Client: An arginine stands out on one helix of this site, a charged side chain beside a stretch of hydrophobic ones. The target is a SigE family RNA polymerase sigma factor from an unclassified Nocardioides.

Its sequence is: MQHEREYAAFVAERWPTLLRSAVFLGATPDEAEDLVQVTLVLCYRKWHLVRTAENRDGYVYRMLLNVLRSDRRSAWHRIRSPREATDQPVADTTEATEIADAVHRALATLSKEQREVVVLRYFVQLSEAQTAAALGIPAGTVKSRLARSLAQLSANDHLADVTGGRS

The starting minibinder, 78 residues long, is: SKSNVNLFVMLFNIFANGVEQSDSEEVFEKPLKRLKKAAKVLSKEEFERAKEILEKHSKSFSKKQLKLYYKIMKFLSQ

Consultant: Every structure and outcome I describe is computed, with the effects judged at the modelled interface and none measured.

Client: The first round puts histidine in place of Arg34 and valine in place of Ile53. They respectively graze the target's Ala160 and Val162 and pack against its Gln125. Beneficial, detrimental or neutral?

Consultant: Neutral, by prediction. Histidine just brushes Ala160 and valine only skims Gln125, which suggests that these edge contacts contribute little. The starting design remains the current lead.

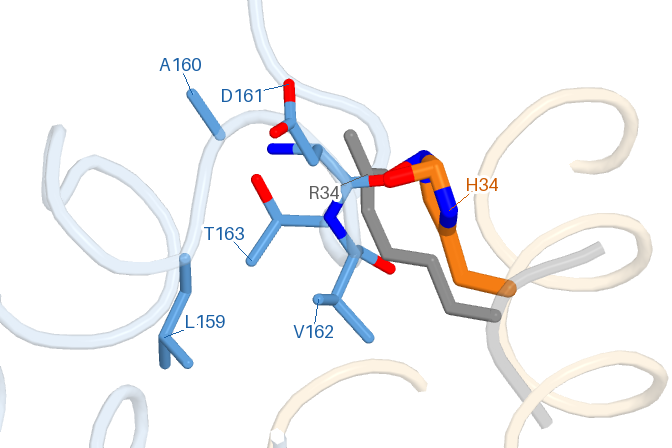
Histidine in place of binder Arg34 near target Ala160 and Val162, with the old side chain gray, the new one orange and target residues blue. Throughout, dashed lines are the polar contacts of just the one model drawn; some don't hold up in repeat predictions, and the text doesn't count them.

Client: Next comes tyrosine in place of Leu7, which nestles among the target's Phe24, Ile99, Ala100 and Val103, with aspartate in place of Ile53, beside its Gln125. Does that raise, lower or preserve binding?

Consultant: It lowers predicted binding, so neither stays. Tyrosine hydrogen-bonds to the target's Arg20 and reaches Phe123 but leaves Ile99, while aspartate hydrogen-bonds to Gln125. The binder's Ser3 loses its backbone bond to Arg20. The ring may crowd the pocket, though either substitution could be responsible.

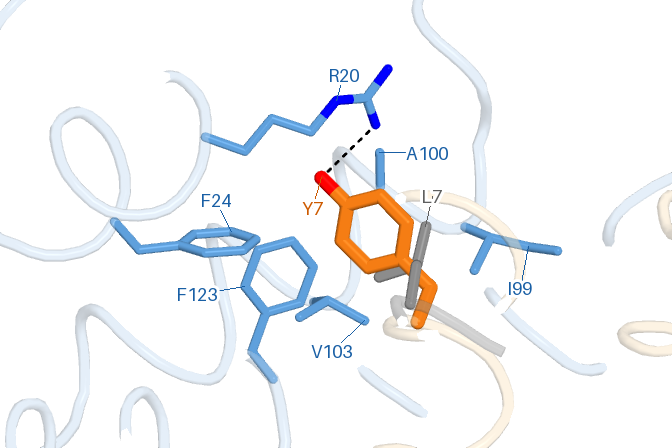
Tyrosine in place of binder Leu7, with target Arg20, Phe24, Ile99 and Phe123.

Client: Take alanine in place of Ile14, which rests on the target's Leu153 and Leu159, and methionine in place of Gln21, which grazes its Ala151 and Ser154. Improvement or liability?

Consultant: A predicted liability, and both are dropped. Alanine hardly reaches the target, and methionine only brushes Ala151. Shortening the side chain at 14 probably leaves the leucines poorly covered, but the pairing prevents a firm attribution.

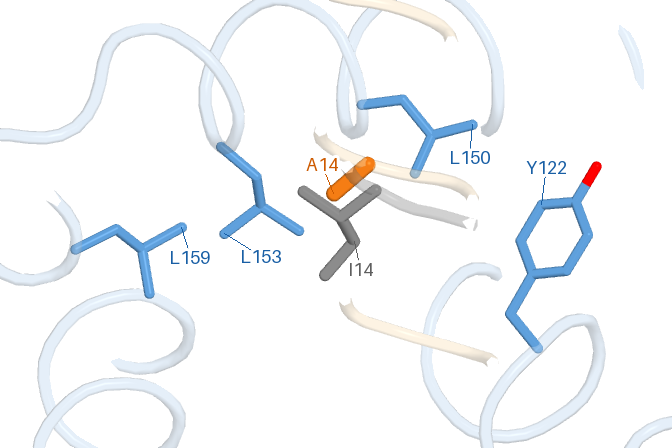
Alanine in place of binder Ile14, with target Leu150, Leu153 and Leu159.

Client: How would you label isoleucine in place of Val41, which sits against the target's Glu95 and Ala96, plus tyrosine in place of Phe75, which has no lasting target contact?

Consultant: Beneficial in the model, and both enter the current lead. Isoleucine meets the same two residues and tyrosine stays off the interface, so the contacts don't explain the gain. An extra carbon at 41 might fit more snugly, or tyrosine might act through the binder's fold.

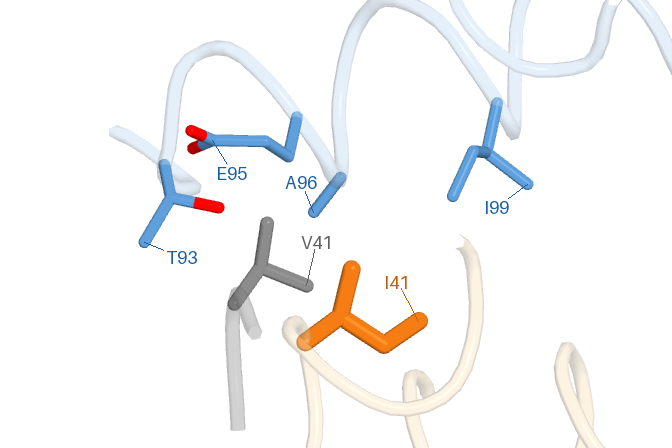
Isoleucine in place of binder Val41, with target Glu95, Ala96 and Ile99.

Client: What happens to binding with tryptophan in place of Asn4 and tyrosine in place of Phe15? The asparagine hydrogen-bonds to the target's Arg20, and the phenylalanine brushes its Leu159.

Consultant: It is expected to fall, so the current lead stands. Tryptophan lies against Arg20, Ala96 and Ala100, and tyrosine settles on Leu159. However, Asn4's hydrogen bond goes, as does the binder's Ser3 backbone bond to Arg20. The added bulk may seat the first helix less well.

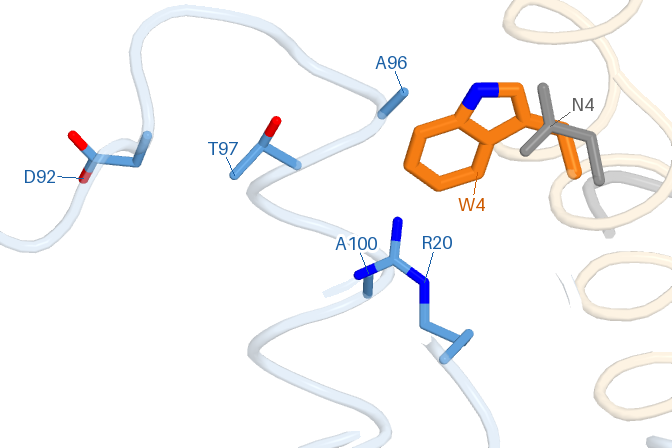
Tryptophan in place of binder Asn4, with target Arg20, Ala96 and Ala100.

Client: Does tryptophan in place of Leu7, alone, help or hurt? That leucine occupies the target pocket of Phe24, Ile99, Ala100 and Val103.

Consultant: It's a severe liability in the prediction, and is discarded. Tryptophan touches all four and adds the target's Arg20, but the binder's Ser3 loses its hold on both Pro16 and Arg20. I infer that the pocket suits leucine's size and that the double ring displaces the helix tip.

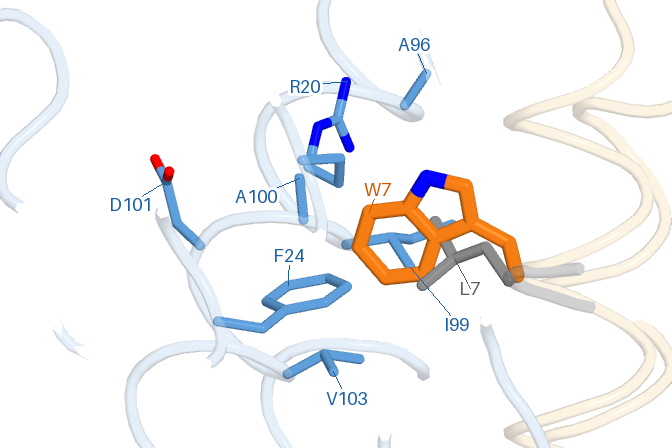
Tryptophan in place of binder Leu7, with target Arg20, Phe24, Ile99 and Val103.

Client: Which label fits methionine in place of Ser3? The serine touches the target's Pro16 and hydrogen-bonds to its Arg20 through both backbone and side chain.

Consultant: Neutral, as computed, and it isn't adopted. Methionine lies along Arg20 and Phe123, while neither it nor the binder's Asn4 hydrogen-bonds to the arginine. Nonpolar packing apparently compensates, so those bonds seem replaceable.

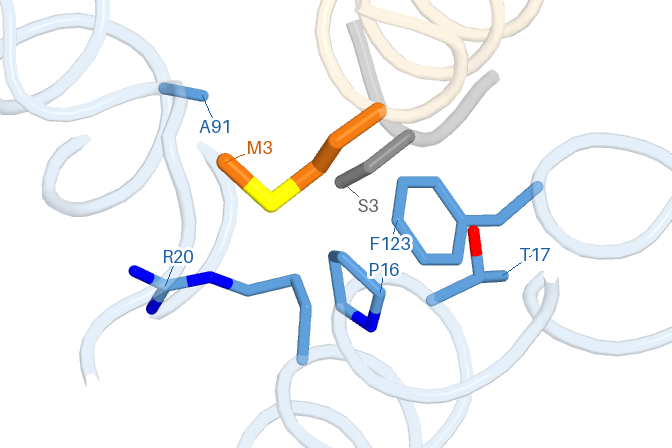
Methionine in place of binder Ser3, with target Pro16, Arg20 and Phe123.

Client: Does tyrosine in place of Arg34, which now leans on the target's Ala160, raise, lower or preserve binding?

Consultant: It preserves modelled binding, leaving the current lead unchanged. The ring meets the target's Leu159, Val162 and Thr163, while the binder's Lys37 lets go of Thr163. That may be an even exchange, and together with the histidine result it suggests a tolerant position.

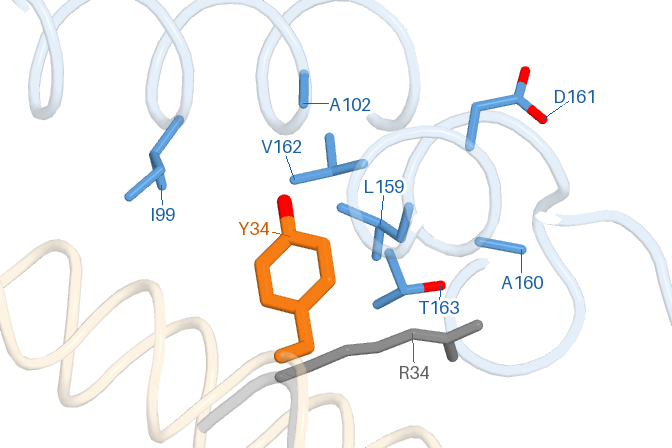
Tyrosine in place of binder Arg34, with target Leu159, Ala160, Val162 and Thr163.

Client: Is isoleucine in place of Asn6 an improvement or a liability? The asparagine packs against the target's Phe123 and hydrogen-bonds to its backbone.

Consultant: A major predicted liability, so asparagine stays. Isoleucine still touches Phe123, but a hydrocarbon side chain cannot make that bond. The binder's Ser3 and Asn4 also each lose a hydrogen bond to the target's Arg20, suggesting that Asn6 anchors this end of the helix.

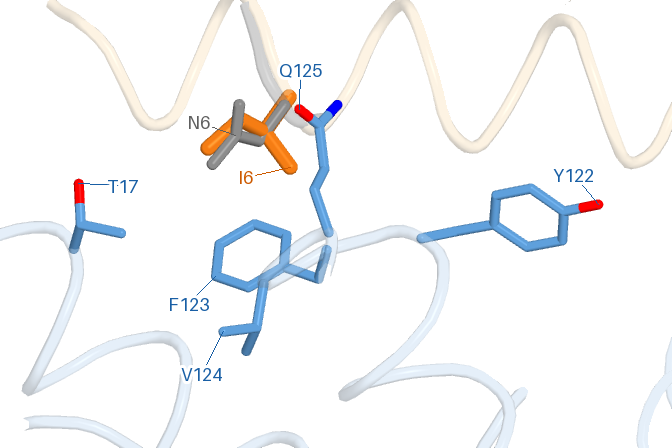
Isoleucine in place of binder Asn6, with target Phe123 and Gln125.

Client: What label goes to histidine in place of Asn13, which rests against the target's Tyr122?

Consultant: Beneficial, according to the prediction, and it joins the current lead. Tyr122 is still the only partner, so no new contact accounts for it. Histidine's compact, flat ring plausibly fits the tyrosine better than an amide does.

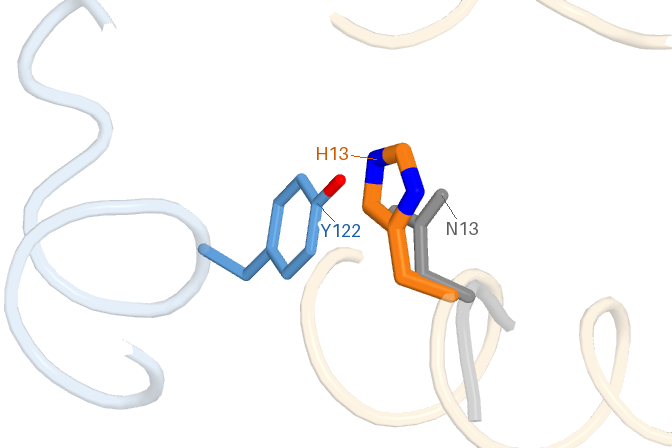
Histidine in place of binder Asn13, with target Tyr122.

Client: Now valine in place of Leu7, in the target's Phe24 pocket, and tryptophan in place of His13, against its Tyr122. Which way does binding go?

Consultant: Down, in the model, and neither is kept. Tryptophan stays on Tyr122. Valine touches the target's Arg20, Phe24 and Phe123 but loses Ile99, Ala100 and Val103. It is probably too short to fill the pocket, although tryptophan may share the blame.

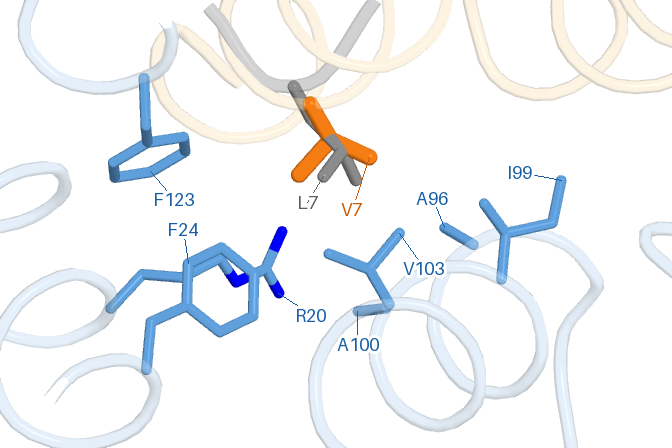
Valine in place of binder Leu7, with target Phe24, Ile99, Ala100 and Val103.

Client: Consider lysine in place of Asn17, which touches the target's Leu150, and asparagine in place of Pro31, which makes no consistent target contact. Do they help or hurt?

Consultant: They improve predicted binding, and the current lead takes both. Lysine spans Leu150 and Ala151, while position 31 stays clear of the target. The binder's Met10 also shifts from the target's Val103 and Leu107 to Phe24 and Val118. Lysine's long carbon chain may offer better packing, or removing proline may relax the second helix; this round cannot separate them.

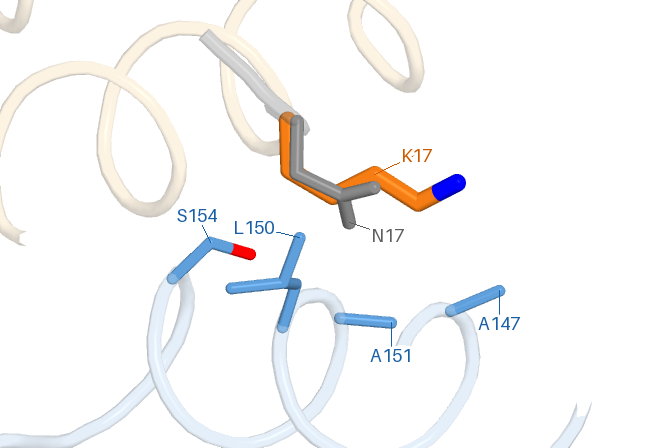
Lysine in place of binder Asn17, with target Leu150 and Ala151.

Client: How do you class methionine in place of Ile14 with glutamine in place of Lys17? The isoleucine covers the target's Leu153, Ser154 and Leu159, and the lysine its Leu150 and Ala151.

Consultant: Strongly detrimental, as modelled, so both are rejected. Methionine keeps the two leucines but loses Ser154, and glutamine swaps Ala151 for Ser154. Such small contact changes hardly explain so large a drop. Isoleucine's branched shape or lysine's reach may matter.

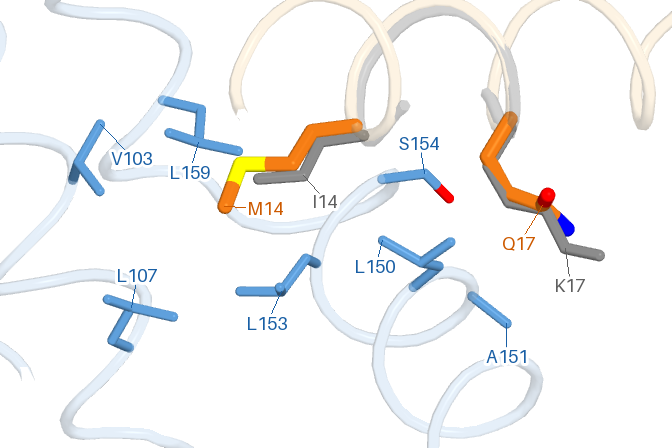
Methionine in place of binder Ile14 and glutamine in place of Lys17, with target Leu150, Ala151, Leu153, Ser154 and Leu159.

Client: Would glutamate in place of Ser3, with methionine in place of Ala38, raise, lower or preserve binding? The serine touches the target's Pro16 and bonds to its Arg20, and the alanine grazes its Ile99.

Consultant: The pair is predicted to lower it and is set aside. Glutamate forms a salt bridge with Arg20 and touches Phe123, and methionine packs against Ile99. The binder's Asn4 loses its bond to Arg20, but that also happens in the neutral Ser3 round. Perhaps the salt bridge doesn't repay the cost of shedding water, or methionine crowds position 38.

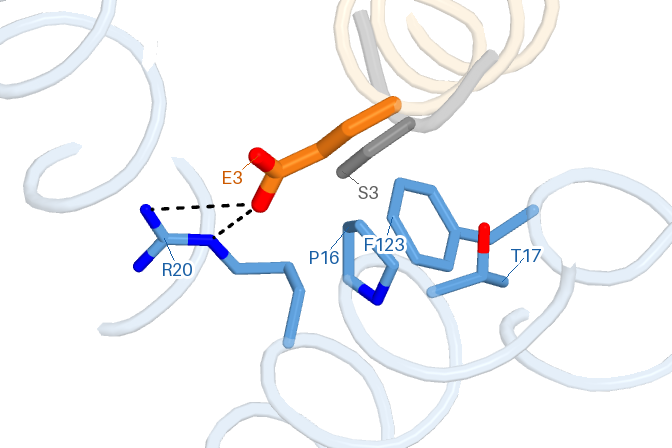
Glutamate in place of binder Ser3, with target Pro16, Arg20 and Phe123.

Client: Are leucine in place of Asn6 and isoleucine in place of Lys17 a gain or a liability? Asn6 hydrogen-bonds to the target's Phe123 backbone and Gln125, and Lys17 lies across its Leu150 and Ala151.

Consultant: A liability, by prediction, so the current lead holds. Leucine touches Phe123 and Gln125 but bonds to neither, and isoleucine has no stable target contact. Either loss could matter, and the first echoes the earlier result at position 6.

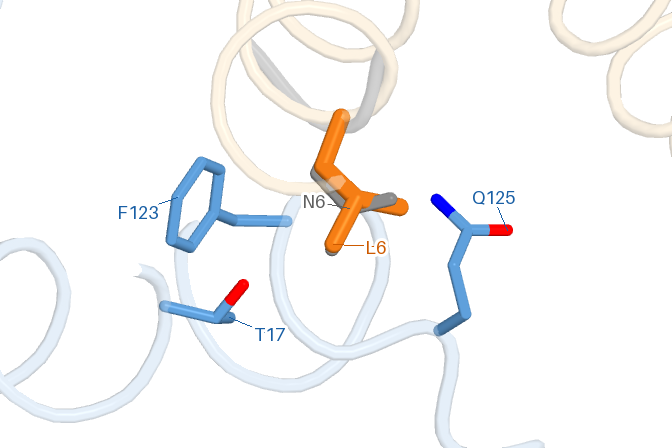
Leucine in place of binder Asn6, with target Phe123 and Gln125.

Client: Which design is best overall?

Consultant: The one carrying His13, Lys17, Asn31, Ile41 and Tyr75. Its predicted binding is far better than the starting design's, and its interface is modelled with confidence.

Its sequence is: SKSNVNLFVMLFHIFAKGVEQSDSEEVFEKNLKRLKKAAKILSKEEFERAKEILEKHSKSFSKKQLKLYYKIMKYLSQ

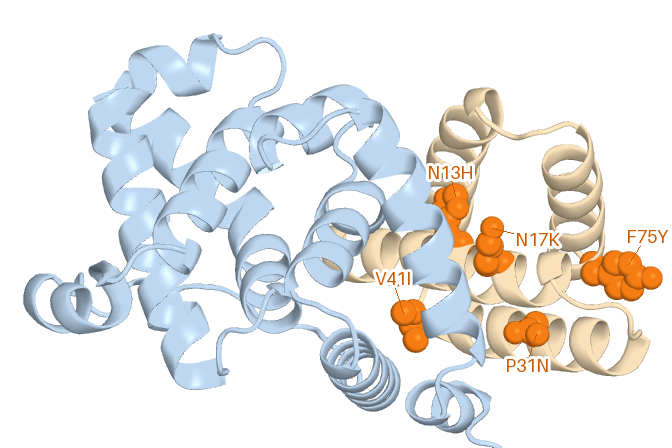
The whole final complex, with the target pale blue, the binder pale orange and the side chains that differ from the start as orange spheres.

Client: So what does this target want from a binder?

Consultant: The predictions favor an interface carried by the binder's first helix. The clearest preferences are asparagine at 6, bonding to the target's Phe123 backbone, leucine at 7 in the Phe24 pocket, and histidine at 13 against Tyr122. Met10, never varied, packs between them.

Paired substitutions more tentatively favor isoleucine at 14 on the target's Leu153 and Leu159, lysine at 17 across Leu150 and Ala151, and isoleucine at 41 beside Glu95 and Ala96. Binder position 34 looks permissive, and position 3 accepts serine or methionine.

The models argue against purely hydrophobic side chains at 6, aromatic or shorter ones at 7, and alanine or methionine at 14. They also caution against assuming that more bulk or a salt bridge to the target's Arg20 will pay off.